# Fitting a minibinder to a bacterial sulfur carrier

How does a binder cover exposed hydrophobic side chains while satisfying the charges and backbone groups scattered among them? That is the problem posed by this site on the bacterial molybdopterin synthase sulfur carrier subunit, where strands bearing aromatic and aliphatic residues are bordered by loops and a helix.

Target sequence: MTIRVRYFAALREQMGRAEEQLAFEDLASVADVWKAVCRGKRLPEDVLCAVNMDYAGADTPVKDGDEVAFFPPVTGG

Starting minibinder, 90 residues: PSAAERVALRAAIRHMRRMDRVFRRYERRLERVLKRKLGESEEDDEELEEELRATAGVSIDNLKETLQRLAIVRRNLKRNLREVEAALAQ

Structure prediction before any mutation:
Amino acid sequence: MTIRVRYFAALREQMGRAEEQLAFEDLASVADVWKAVCRGKRLPEDVLCAVNMDYAGADTPVKDGDEVAFFPPVTGG
Amino acid sequence: PSAAERVALRAAIRHMRRMDRVFRRYERRLERVLKRKLGESEEDDEELEEELRATAGVSIDNLKETLQRLAIVRRNLKRNLREVEAALAQ
């Protein structure tokens, strides 16, 4: 399974890259993708997500070839 | 659609409308930041100044790309919303 992950706004700077690919067999959802790229941390509720340019939630399934985008909150509040 | 299906469709519509408002608010916040960074706006308030500090390391190209992606996601959300609304009307 290969998932393309894209980071936007301040998250891109925090991650130090605009995108990356995950080649994992056990990724089931957007939340799993986040844990894989953020050292096991839970997906914050105020991070916005999309799968293949459609709005997605933490429980949205992912499949081989999907693109997952993360948008961090613009401010702390 | 059945009574159970109509309940599910109404719940989906409420959720999609809520998410459209969330994305619209996010998009507007970034647009204000971009205009200030480009010198195209003199808007100034406490929230905007905090956002400018939080995005100080974020490039103009990054902001433009972010806004372009948000516009597509939001357009798709509106399309999907219209489809669910049409399904409920049958």

Every structure here is computed, and every outcome comes from comparing modelled interfaces, with nothing measured.

The binder's first helix lies against target Leu48, Tyr55 and the tail around Val74, while its third crosses target Phe8, Met53 and Phe71. All edits are to the binder. Each design is built on, and compared with, the best so far, called the baseline.

## E65R

Binder Glu65, in the third helix, touches target Phe8 and forms a salt bridge with Arg12. What does reversing its charge do?

Prediction: The design scores below the baseline. Arg65 puts a positive charge beside target Arg12, so attraction probably gives way to repulsion. A new hydrogen bond from binder His15 to target Tyr55 does not compensate.

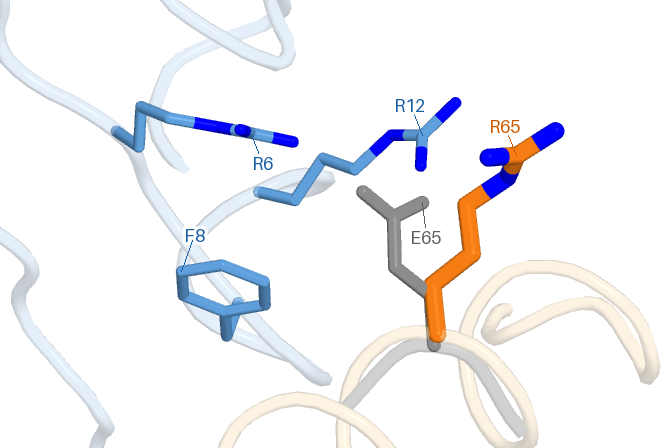
E65R is shown with the old side chain gray, the new one orange, and target Arg6, Phe8 and Arg12 blue. Only one of the repeated predictions is pictured each time, with dashes for its possible hydrogen bonds; some don't hold up in repeat predictions, and the text doesn't count them.

## N62R

In the third helix, binder Asn62 hydrogen-bonds to the target's Ala9 backbone and Glu13 while resting against Arg12. How does arginine compare?

Prediction: It is expected to reduce affinity sharply, and the binder can no longer be placed reliably. Arginine may be too long for this spot, and its charge may conflict with target Arg12.

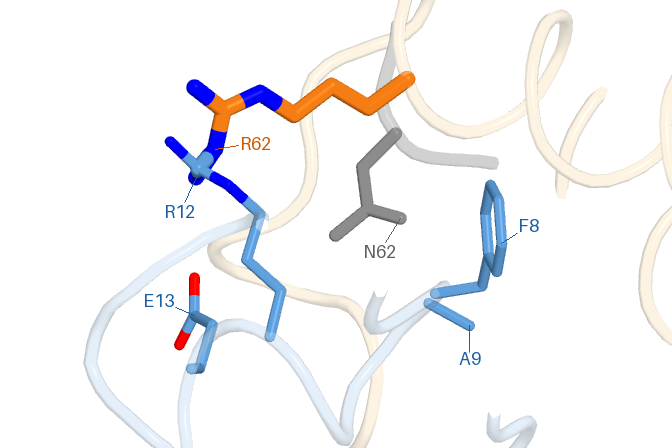
N62R appears with target Phe8, Ala9, Arg12 and Glu13.

## G57A + N76S

Binder Gly57, in a loop, grazes target Glu13, and binder Asn76, in the third helix, hydrogen-bonds to the target's Met53 backbone. What follows from enlarging one and shortening the other?

Prediction: The pair scores below the baseline. Ser76 bonds instead to target Asp54 and the Tyr55 backbone, while binder Tyr26 loses its bond to the target's Pro72 backbone. The binder may shift, though neither edit can be blamed alone.

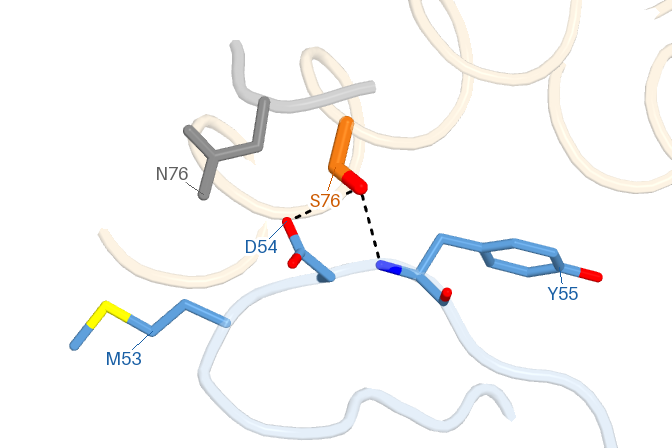
N76S is drawn beside target Met53, Asp54 and Tyr55.

## V73D

Binder Val73, in the third helix, nestles among target Ala50, Met53 and Tyr55. What happens with a carboxylate here?

Prediction: The design falls far below the baseline, with no dependable binding geometry. Burying a charge among largely nonpolar neighbours probably strips away its water without supplying a partner.

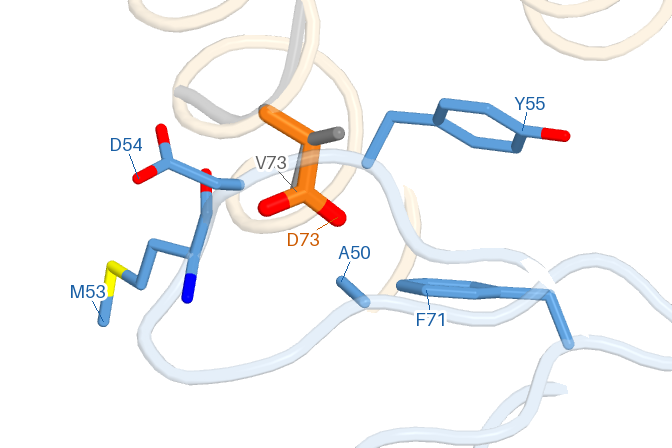
V73D is overlaid on the earlier pose, near target Ala50, Met53 and Tyr55.

## N62Y

The amide of binder Asn62 links the target's Ala9 backbone and Glu13. What does tyrosine, with its ring and hydroxyl, do in that place?

Prediction: Affinity is expected to drop steeply, and the arrangement of the complex becomes uncertain. As with arginine, the side chain is probably too large to reproduce asparagine's close bonds.

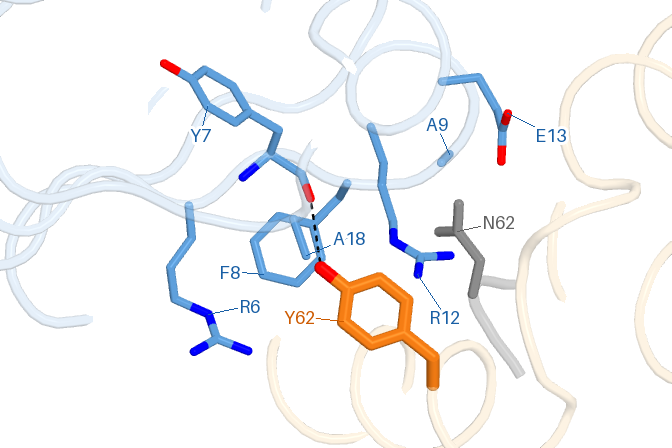
N62Y is shown with target residues including Phe8, Ala9, Arg12 and Glu13.

## L9M + L30V

In the binder's first helix, Leu9 has no consistent contact with the target, and Leu30 leans on target Val74. What do a flexible methionine and a shorter valine change?

Prediction: Together they are expected to enhance affinity, and both enter the baseline. Val30 only brushes target Val74, while binder Met16 and Leu77 now meet target Tyr55. A subtle resettling may explain the gain, but the edited residues' own contacts do not, and neither earns separate credit.

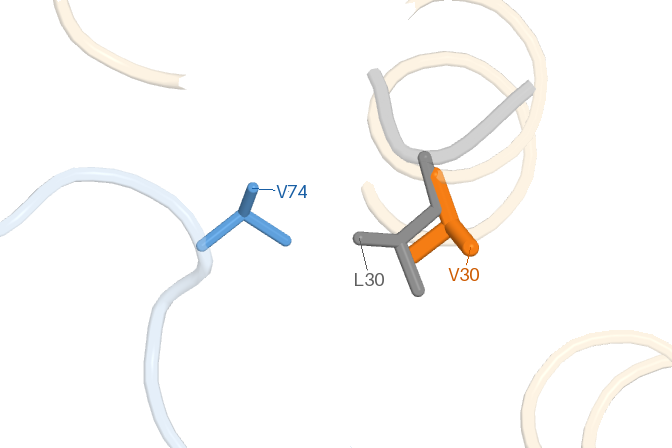
L30V is pictured next to target Val74.

## N62W

Binder Asn62 still sits against target Ala9, Arg12 and Glu13. How does this position respond to tryptophan?

Prediction: The design scores far below the baseline and has no trustworthy placement. The broad indole probably crowds the site while giving up the amide's hydrogen bonds.

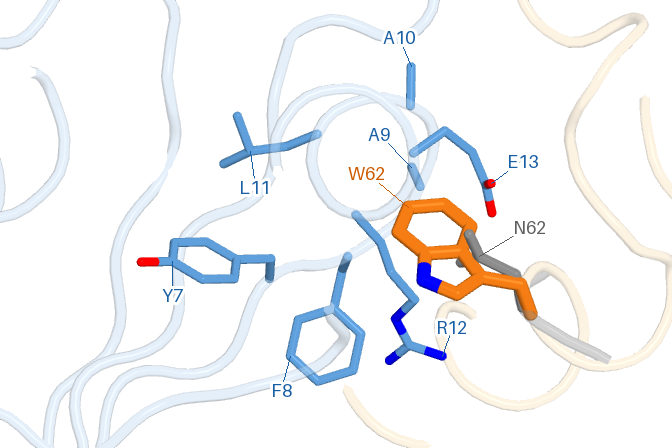
N62W is superimposed on the earlier pose, by target Phe8, Ala9, Arg12 and Glu13.

## N76W

Binder Asn76 bonds to the backbone of target Met53. What if a large aromatic side chain faces that loop?

Prediction: A large loss of affinity is expected. The model settles on no convincing complex, so contacts cannot explain it, but added bulk and a missing backbone bond are plausible causes.

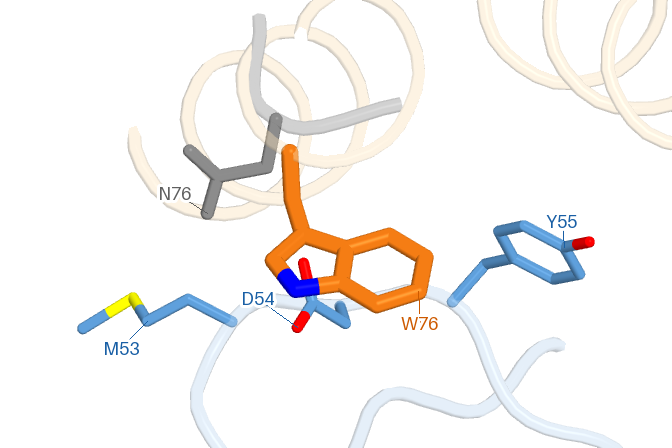
N76W is laid onto the earlier pose beside target Met53, Asp54 and Tyr55.

## L70P

Binder Leu70 contacts target Phe71 from within the third helix. What is the effect of proline?

Prediction: This design lands far below the baseline. Pro70 still meets target Phe71, but binder Thr66 loses that ring and binder Tyr26 loses target Pro73. Lacking a backbone NH, proline probably distorts the helix that positions these contacts.

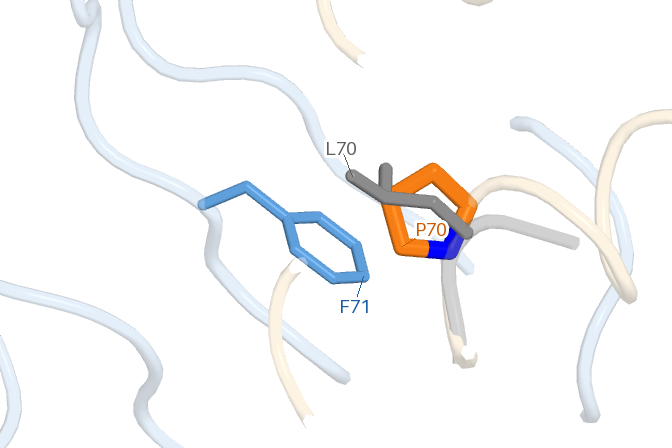
L70P is shown against target Phe71.

## E65G

In the current baseline, binder Glu65 pairs with both target Arg6 and Arg12 and touches Phe8. What comes of removing its side chain?

Prediction: The edit is expected to reduce affinity. Both salt bridges vanish, and Gly65 scarcely reaches target Phe8. Taken with E65R, this suggests that the negative charge is useful, though glycine may also loosen the helix.

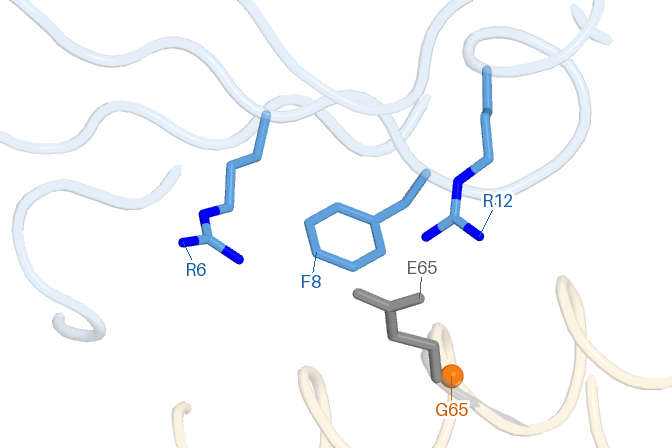
E65G appears with target Arg6, Phe8 and Arg12.

## R69W

Binder Arg69, in the third helix, lies over target Phe8, Met53 and Phe71. It forms a salt bridge with target Glu67 but sits near the positive Arg6. How does tryptophan fare?

Prediction: It scores level with the baseline and is not kept. Trp69 covers the same hydrophobic residues, plus target Arg6, Glu67 and Ala69. Broader packing and relief from repulsion may be offset by two lost salt bridges, the one to Glu67 and binder Glu65's to Arg6.

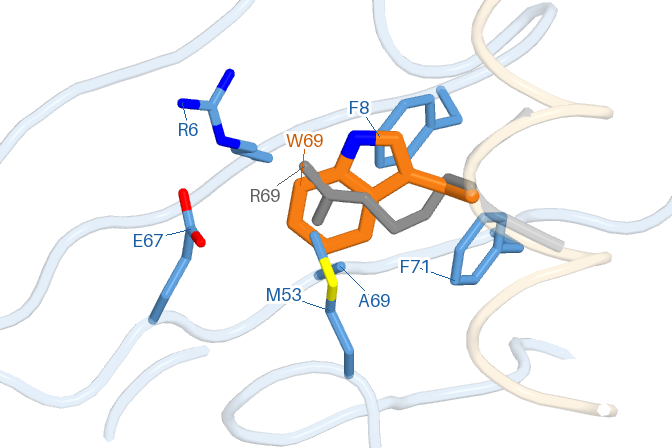
R69W is drawn among target Arg6, Phe8, Met53, Glu67, Ala69 and Phe71.

## V58N

From a loop, binder Val58 covers target Ala9 and Ala10. What does a polar amide bring?

Prediction: It is expected to reduce affinity greatly, even though Asn58 hydrogen-bonds to the target's Ala9 backbone and Glu13. Elsewhere, binder Tyr26 loses its bond to target Pro72, and binder Glu51 leaves target Val74. The new bonds probably cannot repay the lost nonpolar cover and the disturbance along the target's tail.

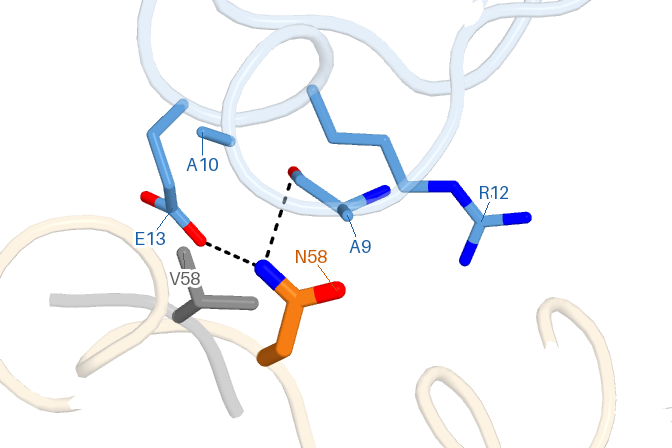
V58N is shown near target Ala9, Ala10, Arg12 and Glu13.

## V22I

Binder Val22, in the first helix, touches target Leu48. Does one more carbon matter?

Prediction: Expected affinity is essentially unchanged, and valine stays. Ile22 meets the same target leucine, so the extra carbon apparently finds little more to cover.

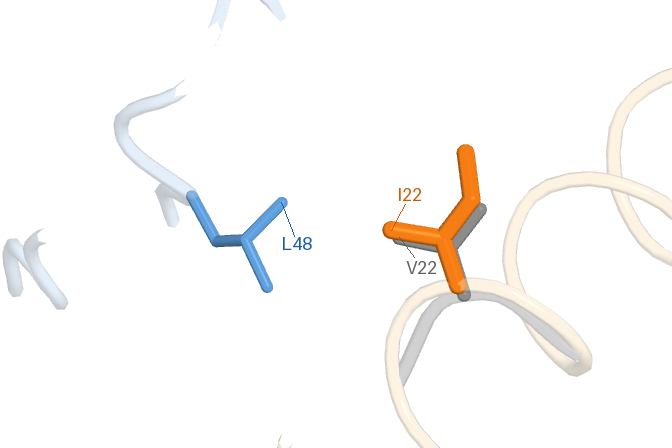
V22I is pictured with target Leu48.

## R69Y

Binder Arg69 spans target Phe8, Met53 and Phe71, with the opposite charges of Arg6 and Glu67 nearby. What does tyrosine make of these surroundings?

Prediction: The design scores above the baseline and replaces it. Tyr69 contacts the same residues as tryptophan does and also hydrogen-bonds to target Glu67, although binder Glu65 loses target Arg6 and Phe8. Since both rings remove the repulsion, that hydrogen bond probably sets tyrosine apart.

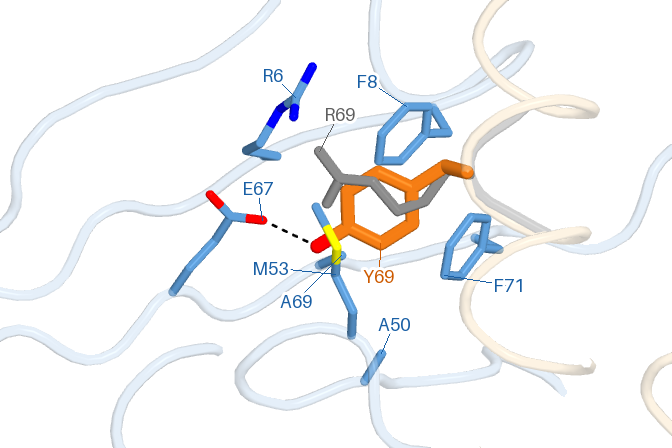
R69Y appears among target Arg6, Phe8, Met53, Glu67 and Phe71.

## E51D

Binder Glu51, in the second helix, rests against target Val74 and Thr75. What if the same charge has a shorter reach?

Prediction: The design roughly ties with the baseline, which keeps glutamate. Asp51 retains target Val74 but not Thr75, suggesting that the latter contact contributes little.

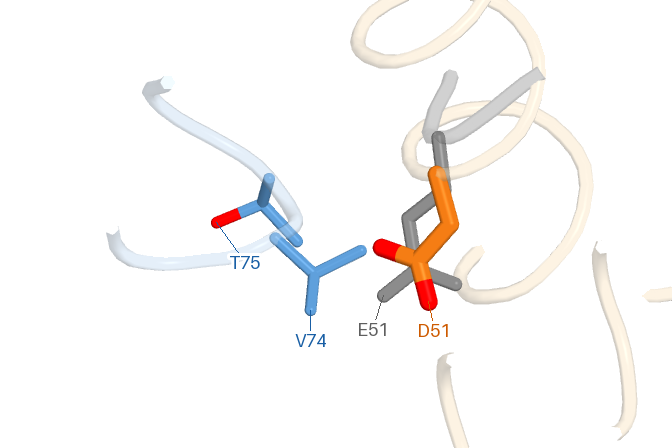
E51D is drawn beside target Val74 and Thr75.

## V30L + L77R

Binder Val30 skims target Val74, and binder Leu77, in the third helix, lies against target Tyr55. What happens with leucine restored at the first site and arginine at the second?

Prediction: The combination is expected to reduce affinity. Leu30 makes no lasting contact. Arg77 still meets target Tyr55, but binder His15 and Met16 lose that ring, and binder Tyr26 loses its bond to target Pro72. The first helix may sit less well, through either edit or both.

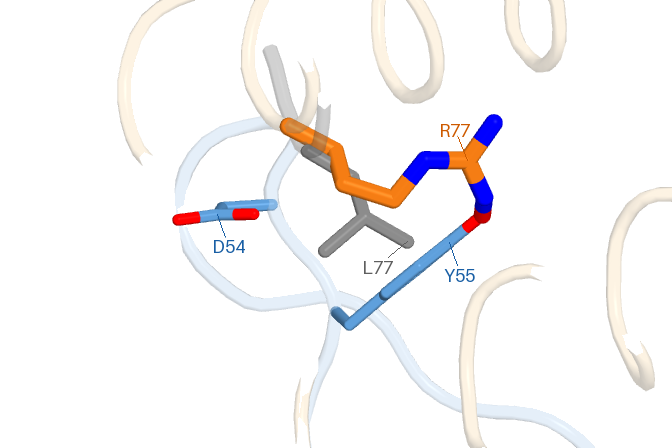
L77R is shown with target Asp54 and Tyr55.

## N62V

Binder Asn62 combines hydrogen bonds to target Ala9 and Glu13 with packing against Ala9 and Arg12. How does a nonpolar residue of similar size do?

Prediction: Valine scores below the baseline. It preserves the packing but forms neither bond. Because the larger replacements cost more, both compact size and hydrogen bonding appear to matter here.

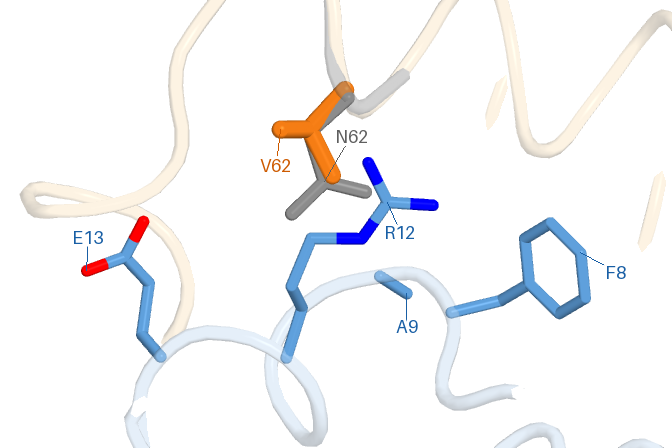
N62V is pictured by target Phe8, Ala9, Arg12 and Glu13.

## F23W

Binder Phe23, in the first helix, sits against target Leu48 and Tyr55. What does a larger ring system do?

Prediction: It is expected to enhance affinity, and the edit joins the baseline. Trp23 keeps both contacts and extends to target Cys49 and Phe71, probably burying hydrophobic surface that phenylalanine leaves uncovered.

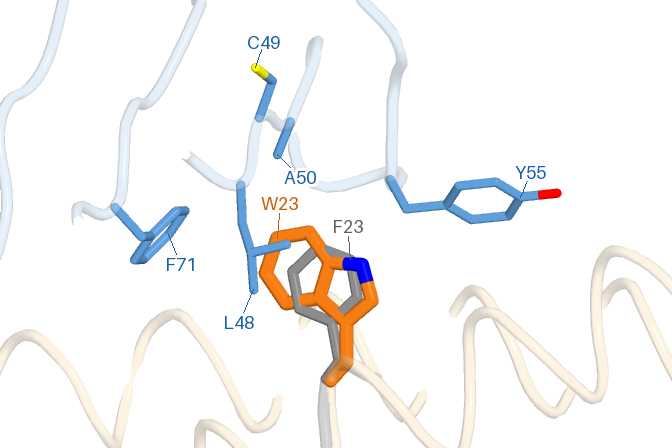
F23W appears with target Leu48, Cys49, Ala50, Tyr55 and Phe71.

## E31M + G57P

Binder Glu31, in the first helix, has no regular target partner, and loop residue Gly57 lightly touches target Glu13. What comes of removing a charge and stiffening the loop?

Prediction: The design scores about the same as the baseline, and neither edit is adopted. Met31 still lacks a partner and Pro57 only grazes target Glu13, so both positions seem peripheral.

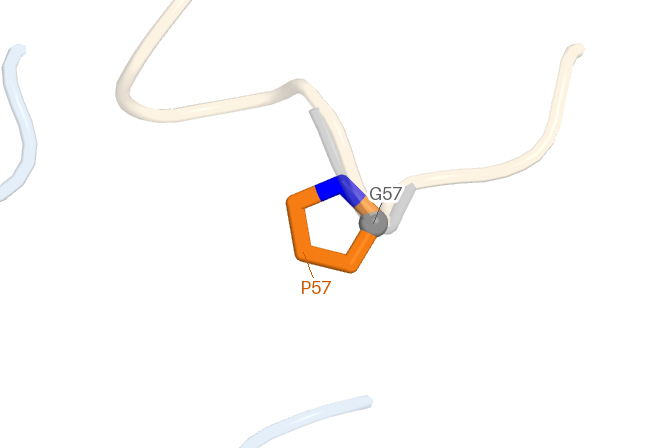
G57P is shown with no target residue near enough to draw.

## What does this target want from a binder?

The best design carries L9M + F23W + L30V + R69Y. It scores far above the starting design, and its interface is predicted with confidence.

Final sequence: PSAAERVAMRAAIRHMRRMDRVWRRYERRVERVLKRKLGESEEDDEELEEELRATAGVSIDNLKETLQYLAIVRRNLKRNLREVEAALAQ

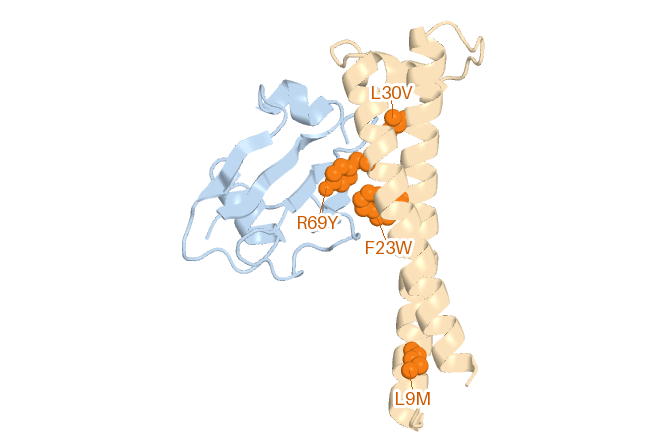
The final complex has the target in pale blue and the binder in pale orange, with side chains changed from the start as orange spheres.

The predictions favor aromatic cover over the target's strands: tryptophan at binder position 23, reaching from target Leu48 to Phe71, and tyrosine at 69, covering target Phe8 and Met53 while bonding to Glu67. They prefer valine to the polar replacements tried at binder positions 58 and 73. Met9 and Val30 are supported only as a pair.

Among the binder's polar residues, they favor compact Asn62 against the target's Ala9 backbone and Glu13, acidic Glu65 beside target Arg12, and Asn76 at the target's Met53 backbone. Binder Tyr26 is never edited, but its bond to target Pro72 disappears in several lower-scoring designs and looks worth preserving.

They disfavor bulk at binder positions 62 and 76, arginine or glycine at 65, a buried charge at 73, and proline at 70. On this surface, a larger ring or an added hydrogen bond is expected to help only where it fits with the packing around it.